Swapping side chains in a minibinder for a sugar phosphate isomerase/epimerase family protein

The target is a sugar phosphate isomerase/epimerase family protein from Alphaproteobacteria.

Target sequence: MPPSAGLDPYQNNFFSFPGYAESKIGRIHQILDPVVRAAENMGITLVIENIQDVRPETRRAMVDGFGSQAIALSIDTGHAQLARRMSGAPPVADFITDAGAQLAHVHLQDVDGHADRHWAPGEGEIEWTAVFRALAACESDPHLVLELRDNADIPKGFRALSDLGVVI

Starting minibinder: GPLYAFLEEVDGKLRLVLASGDRTPTVDLDDDDDDDDISIEVESVDPDVPDDFVVPYRPDDDPSPRRIIVLRIFYDDDDQ

All structures and binding outcomes here were predicted by computer, and none was measured.

The first design, D32E+V54Q+R66Y, ranked far worse than the starting binder. It could not be placed on the target with confidence, so its new contacts are unknown. In the parent, binder Val54 and Arg66 both rested against the target's His143, while binder Asp32 had no lasting partner. Disturbing both neighbors of that histidine may have been costly, but the swaps could not be judged separately.

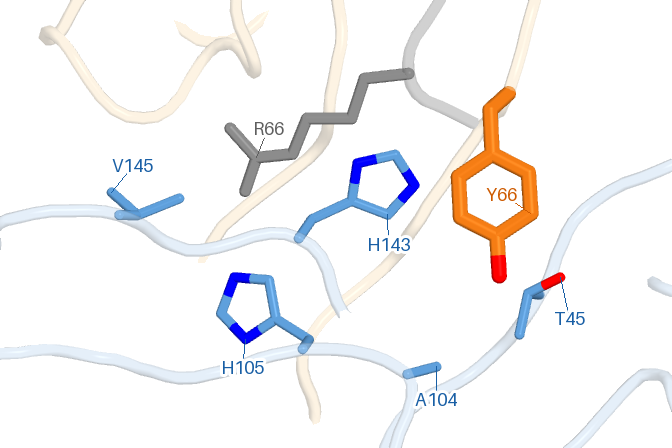
R66Y near target Thr45, His105 and His143, with the old side chain in gray, the new one in orange and the target's residues in blue. Each close-up shows one of several predicted models, with close polar atoms joined by dashes; some don't hold up in repeat predictions, and the text doesn't count them.

L71R+D77E+D79N was predicted to be strongly deleterious, and it also yielded no reliable complex. Binder Leu71 had sat in a strand paired with the target's backbone at Val47 and Glu49, its side chain against target Leu46 and Ile48. The two binder aspartates had little or no contact. Arginine is the likeliest culprit, since burying a charge among hydrocarbon side chains is expensive.

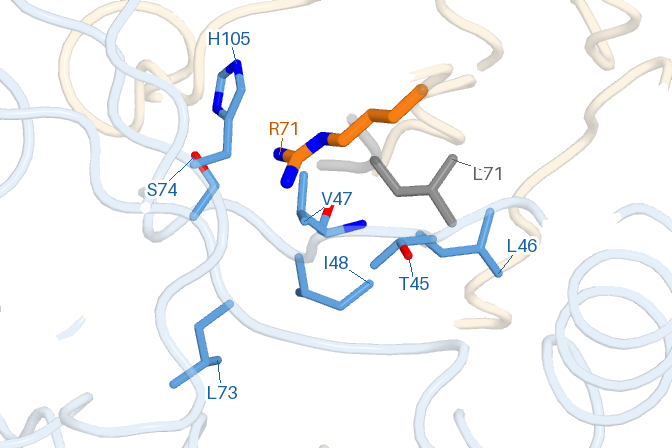
L71R near target Leu46, Val47 and Ile48, with the variant laid onto the parent's pose.

D31V+F74R+Y75F ranked far better and became the new parent. Binder Asp31 had only grazed target Arg27, whereas valine settled against the target's Ile31, a natural partner for a small hydrophobic group. Binder Tyr75 had leaned on target Lys24, and phenylalanine reached Arg27 and Ile28 as well, perhaps fitting that surface better without the hydroxyl. Arginine at binder position 74 kept the phenylalanine's contact with target Ile51. The added nonpolar contacts plausibly outweighed some packing lost elsewhere.

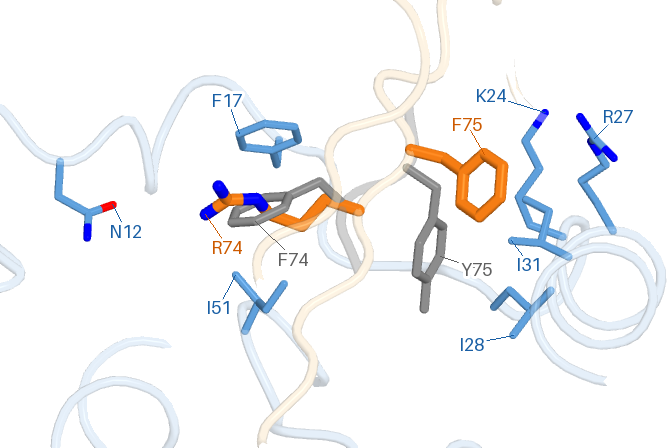
Y75F and F74R with target Lys24, Arg27, Ile28 and Ile51.

A5I+Y57V+R74D+F75L was expected to be a much weaker binder than that parent. Binder position 5 stayed away from the target. Valine at 57 kept the tyrosine's contacts with target Phe132 and Leu144 but lost Leu135. Aspartate at 74 traded packing against target Ile51 for a hydrogen bond to Asn13, and leucine at 75 touched target Phe14 and Lys24 but no longer Arg27 or Ile28. Several nonpolar contacts thus thinned together, which may explain the drop.

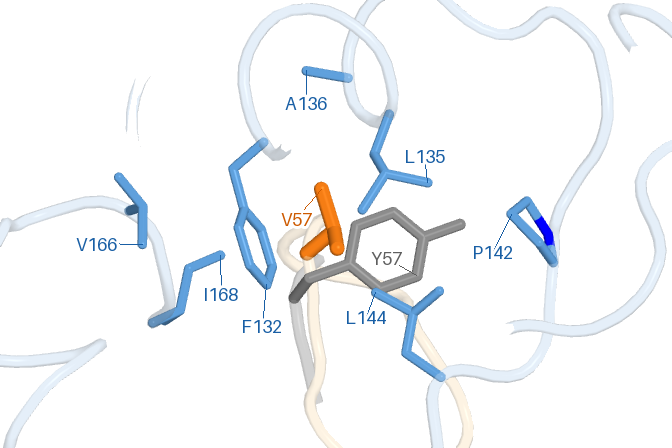
Y57V among target Phe132, Leu135 and Leu144.

With P25L+L29S+R58K, the ranking fell sharply. Binder Pro25 had lain against target Met42, and leucine met Ala38 instead. Binder position 29 remained marginal. Binder Arg58 had hydrogen-bonded to the target's backbone at Leu135, Ala136 and Cys138, while lysine merely rested on Ala136. Lysine preserves the charge but lacks arginine's broad fan of hydrogen-bond donors, which probably mattered in this pose. Binder Asp30 also lost its hold on target Arg27.

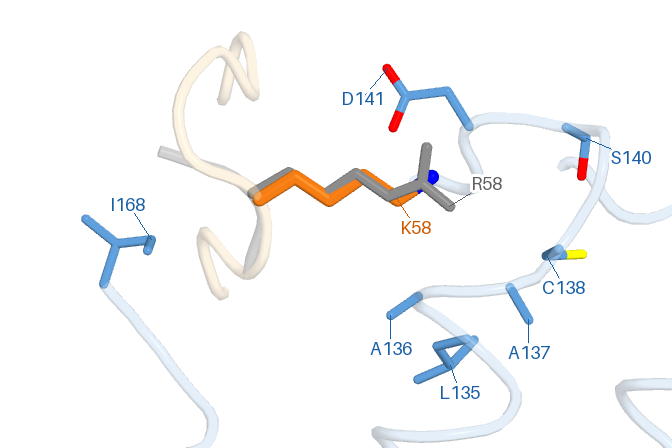
R58K beside target Leu135, Ala136 and Cys138.

L16N+L29F+R58N also ranked far below the parent. Binder Leu16 had covered target Val35, a contact that polar asparagine gave up and the new phenylalanine at 29 picked up. Asparagine at 58 made none of arginine's backbone hydrogen bonds and only brushed target Asp141. The binder shifted, with its Leu18 and Pro25 leaving target Met42 and its Val27 leaving Pro34. New salt bridges to target Arg27 apparently could not make up for these losses.

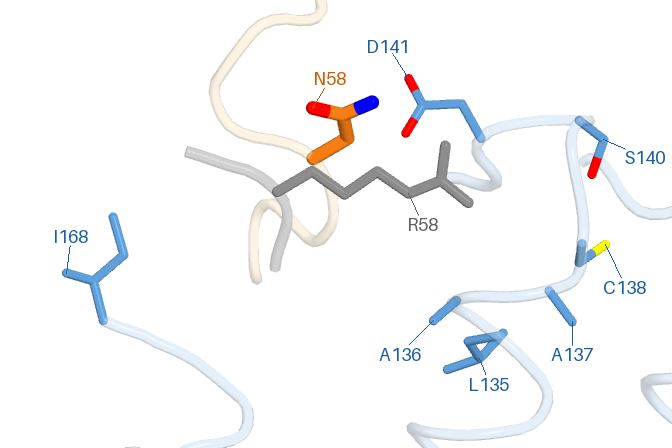
R58N near target Leu135, Cys138 and Asp141.

V54H+Y57V+I69V+L71I was predicted to be beneficial and took over as parent. Binder Val54 had only skimmed the target, but histidine lay against target His107 and hydrogen-bonded to Glu147, a good match for that polar spot. The pose shifted, and valine at binder position 57 formed a backbone hydrogen bond with target Leu144 while touching its side chain and Leu161. Binder Val69 and Ile71 preserved the strand pairing, the latter now against target Leu46 and Ile48. Valine and isoleucine both favor strands, which may have helped. Y57V had also appeared in a much poorer design, so its value may depend on the accompanying swaps.

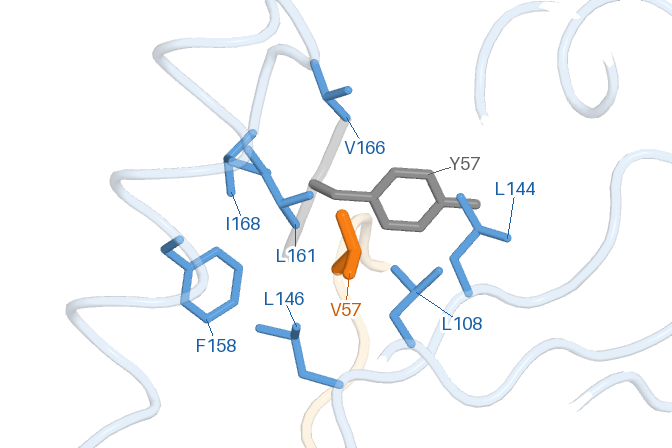
Y57V with target Leu144, Phe158 and Leu161, the old binder laid onto the new pose.

D32Y+I73V+R74P+D77E ranked far worse. Tyrosine at binder position 32 found no partner, while Val73 and Pro74 retained the old contacts with target Ile28, Ile48 and Ile51. Binder Asp77 had hydrogen-bonded to target Tyr20, whereas glutamate bonded to the target's backbone at Val54 and Arg55, close to the like charge of Asp53. The pose moved, and binder His54 left target His107. Charge repulsion and a proline in the binder's strand are both plausible causes.

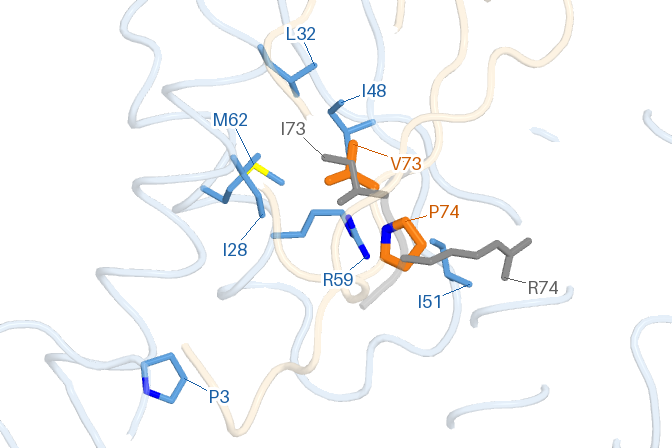
I73V and R74P near target Ile28, Ile48 and Ile51.

A large loss in binding was predicted for D30W+V31E+D35W+D76Q. Binder Asp30 and Asp35 had engaged target Arg27, through a backbone hydrogen bond and a salt bridge respectively. Both tryptophans went to target Ile31 instead, while glutamate at binder position 31 abandoned it. Glutamine at 76 lost the aspartate's hydrogen bond to target Gln11. Extra hydrophobic bulk seemed a poor substitute for a loop that matched acid to arginine and valine to isoleucine.

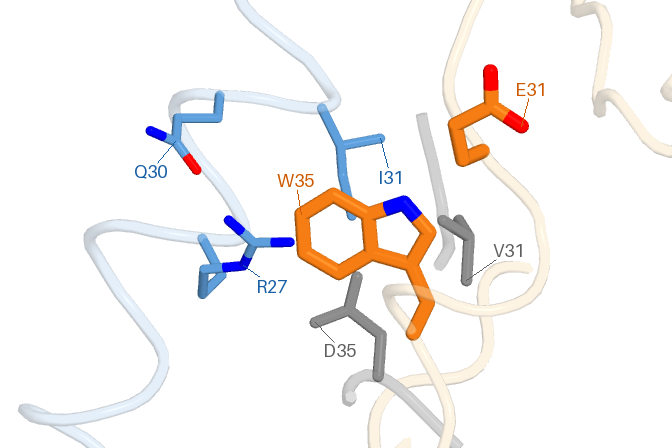
D35W and V31E near target Arg27 and Ile31.

S20L+R58Y+D61K+R67Y ranked better, and all four swaps were carried forward. In the parent's pose, binder Arg58 had only a faint contact with target Val166. Tyrosine hydrogen-bonded to that residue's backbone and lay against Val167. Binder Asp61 had been idle, but lysine formed a salt bridge with target Asp141. Tyrosine at binder position 67 gave up arginine's hydrogen bonds to the backbone of target Met42 and Gly43, yet kept the contact with Ile44 and the pairing with Thr45. Binder Leu20, like the serine before it, hardly engaged. The new contacts at 58 and 61 offer the simplest explanation.

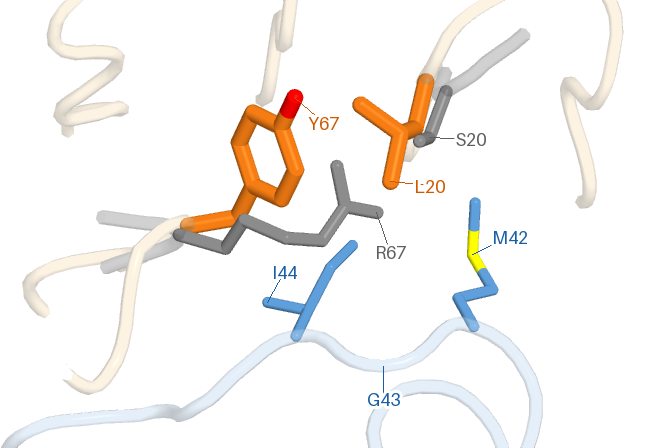
R67Y and S20L beside target Met42, Gly43 and Ile44.

D37E+P56Q+D79L ranked far below the new parent and gave no trustworthy bound structure. Binder Asp37 had formed a salt bridge with target Lys24, Pro56 had rested against target His143, and Asp79 had no stable contact. Removing proline may have loosened that stretch of backbone, but without a dependable pose the cause remained open.

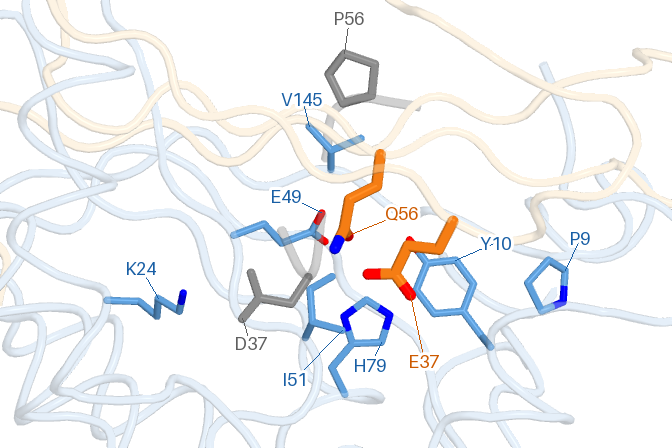
P56Q and D37E with target Lys24 and Val145, the variant laid onto the parent's pose.

P56Q+Y58R+D60F was expected to be a weaker binder than the parent. Glutamine at binder position 56 only grazed target His143, where proline had sat firmly. Arginine at 58 touched target Leu144 but lost the tyrosine's contacts with Val166 and Val167, and position 60 remained unengaged. These losses fit the decline. Since this design held a pose, P56Q did not by itself always prevent one.

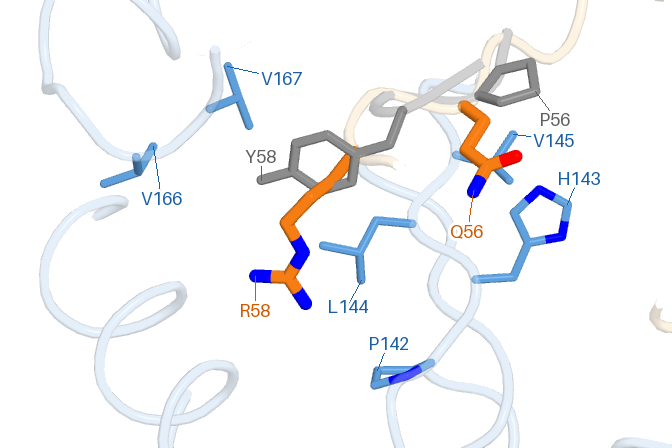
Y58R and P56Q near target His143, Leu144, Val166 and Val167.

H54F+Y58R+K61L+I68P was predicted to be highly deleterious. Phenylalanine at binder position 54 could not replace histidine's hydrogen bond to target Glu147, and it also left His107. Leucine at 61 still touched target Asp141 but could form no salt bridge. Arginine at 58 turned toward target Ala136 and Cys138 as the pose shifted. Proline at binder position 68 kept isoleucine's contacts with target Val47 and His105 and added Thr45 and His143, though it may have strained the strand. Lost polar pairings probably contributed too.

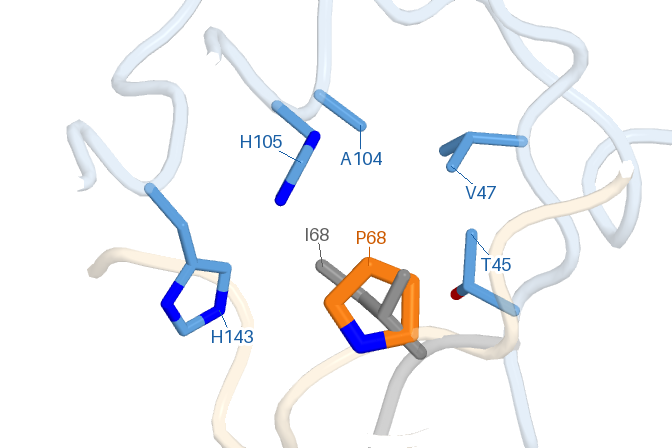
I68P among target Thr45, Val47, His105 and His143.

I38V+P65A+I71A ranked worse. Binder Ile38 had reached target Ile28, while valine only brushed Ile31. Alanine at binder position 65 lost proline's contacts with target Thr45 and Ala104. Alanine at 71 kept the backbone pairing but no longer reached target Leu46 or Ile48. Each swap shrank a side chain, suggesting that strand pairing needs the support of close packing.

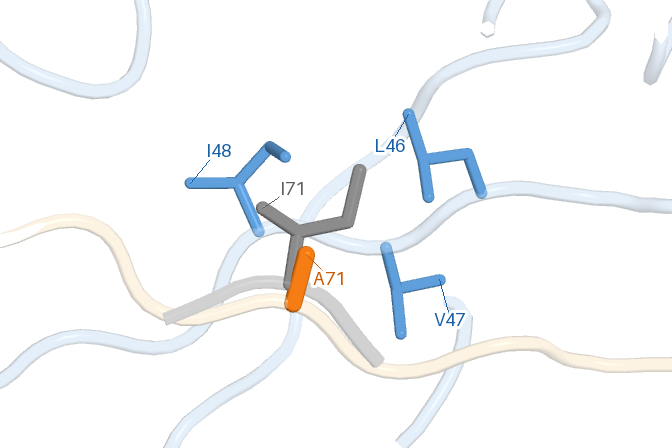
I71A beside target Leu46, Val47 and Ile48.

L3A+L29P+F75N was expected to bind much more weakly. Alanine at binder position 3 lost leucine's contact with target Ile44, and proline at 29 gave up an already faint touch on target Ile31 and Val35. Binder Phe75 had spanned target Tyr20, Lys24 and Ile28, whereas asparagine merely skimmed Gln52. Removing two hydrophobic anchors likely accounted for much of the drop.

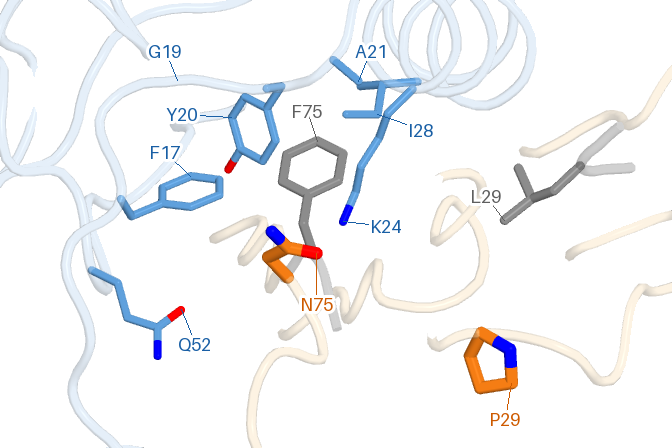
F75N and L29P with target Tyr20, Lys24, Ile28 and Gln52.

The best design overall combined D31V+F74R+Y75F, V54H+Y57V+I69V+L71I and S20L+R58Y+D61K+R67Y. It ranked far better than the start, with a confidently predicted interface.

Final minibinder: GPLYAFLEEVDGKLRLVLALGDRTPTVDLDVDDDDDDISIEVESVDPDVPDDFHVPVYPDKDPSPRYIVVIRIRFDDDDQ

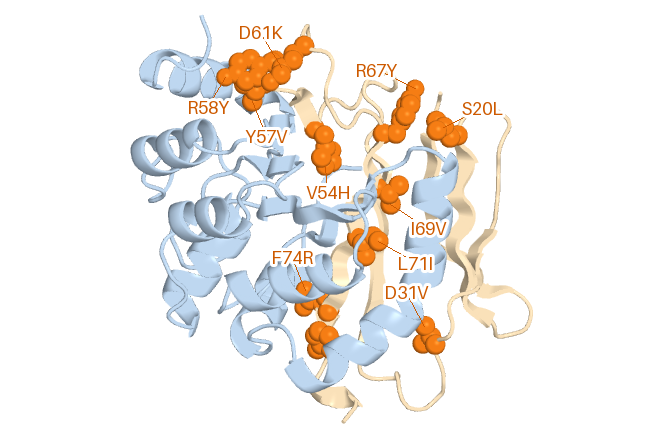
The whole final complex, with the target in pale blue, the binder in pale orange and the side chains that differ from the start as orange spheres.

No swap was tested alone, so the lessons are inferences. The predictions favored a binder that paired its backbone with two target strands: binder positions 67, 69 and 71 with target Thr45, Val47 and Glu49, and binder positions 55 and 57 with target Leu146 and Leu144. They favored branched hydrophobic side chains at binder positions 69, 71 and 73 against target Ile44, Leu46 and Ile48, and an aromatic ring at 75 against target Tyr20, Lys24 and Ile28. Nonpolar binder residues at 3, 16, 18, 25, 31 and 38 covered the neighboring surface, including target Ile31, Val35 and Met42.

Among polar contacts, the predictions favored binder His54 at target Glu147, Lys61 at target Asp141, and an acidic loop facing target Lys24 and Arg27. Binder position 58 depended on the pose, with arginine suiting the earlier one and tyrosine the later. Designs ranked lower when they put charge into the hydrophobic site at binder position 71, shrank the anchors at 71 or 75, introduced proline at 68 or 74, or replaced matched polar groups with hydrophobic bulk.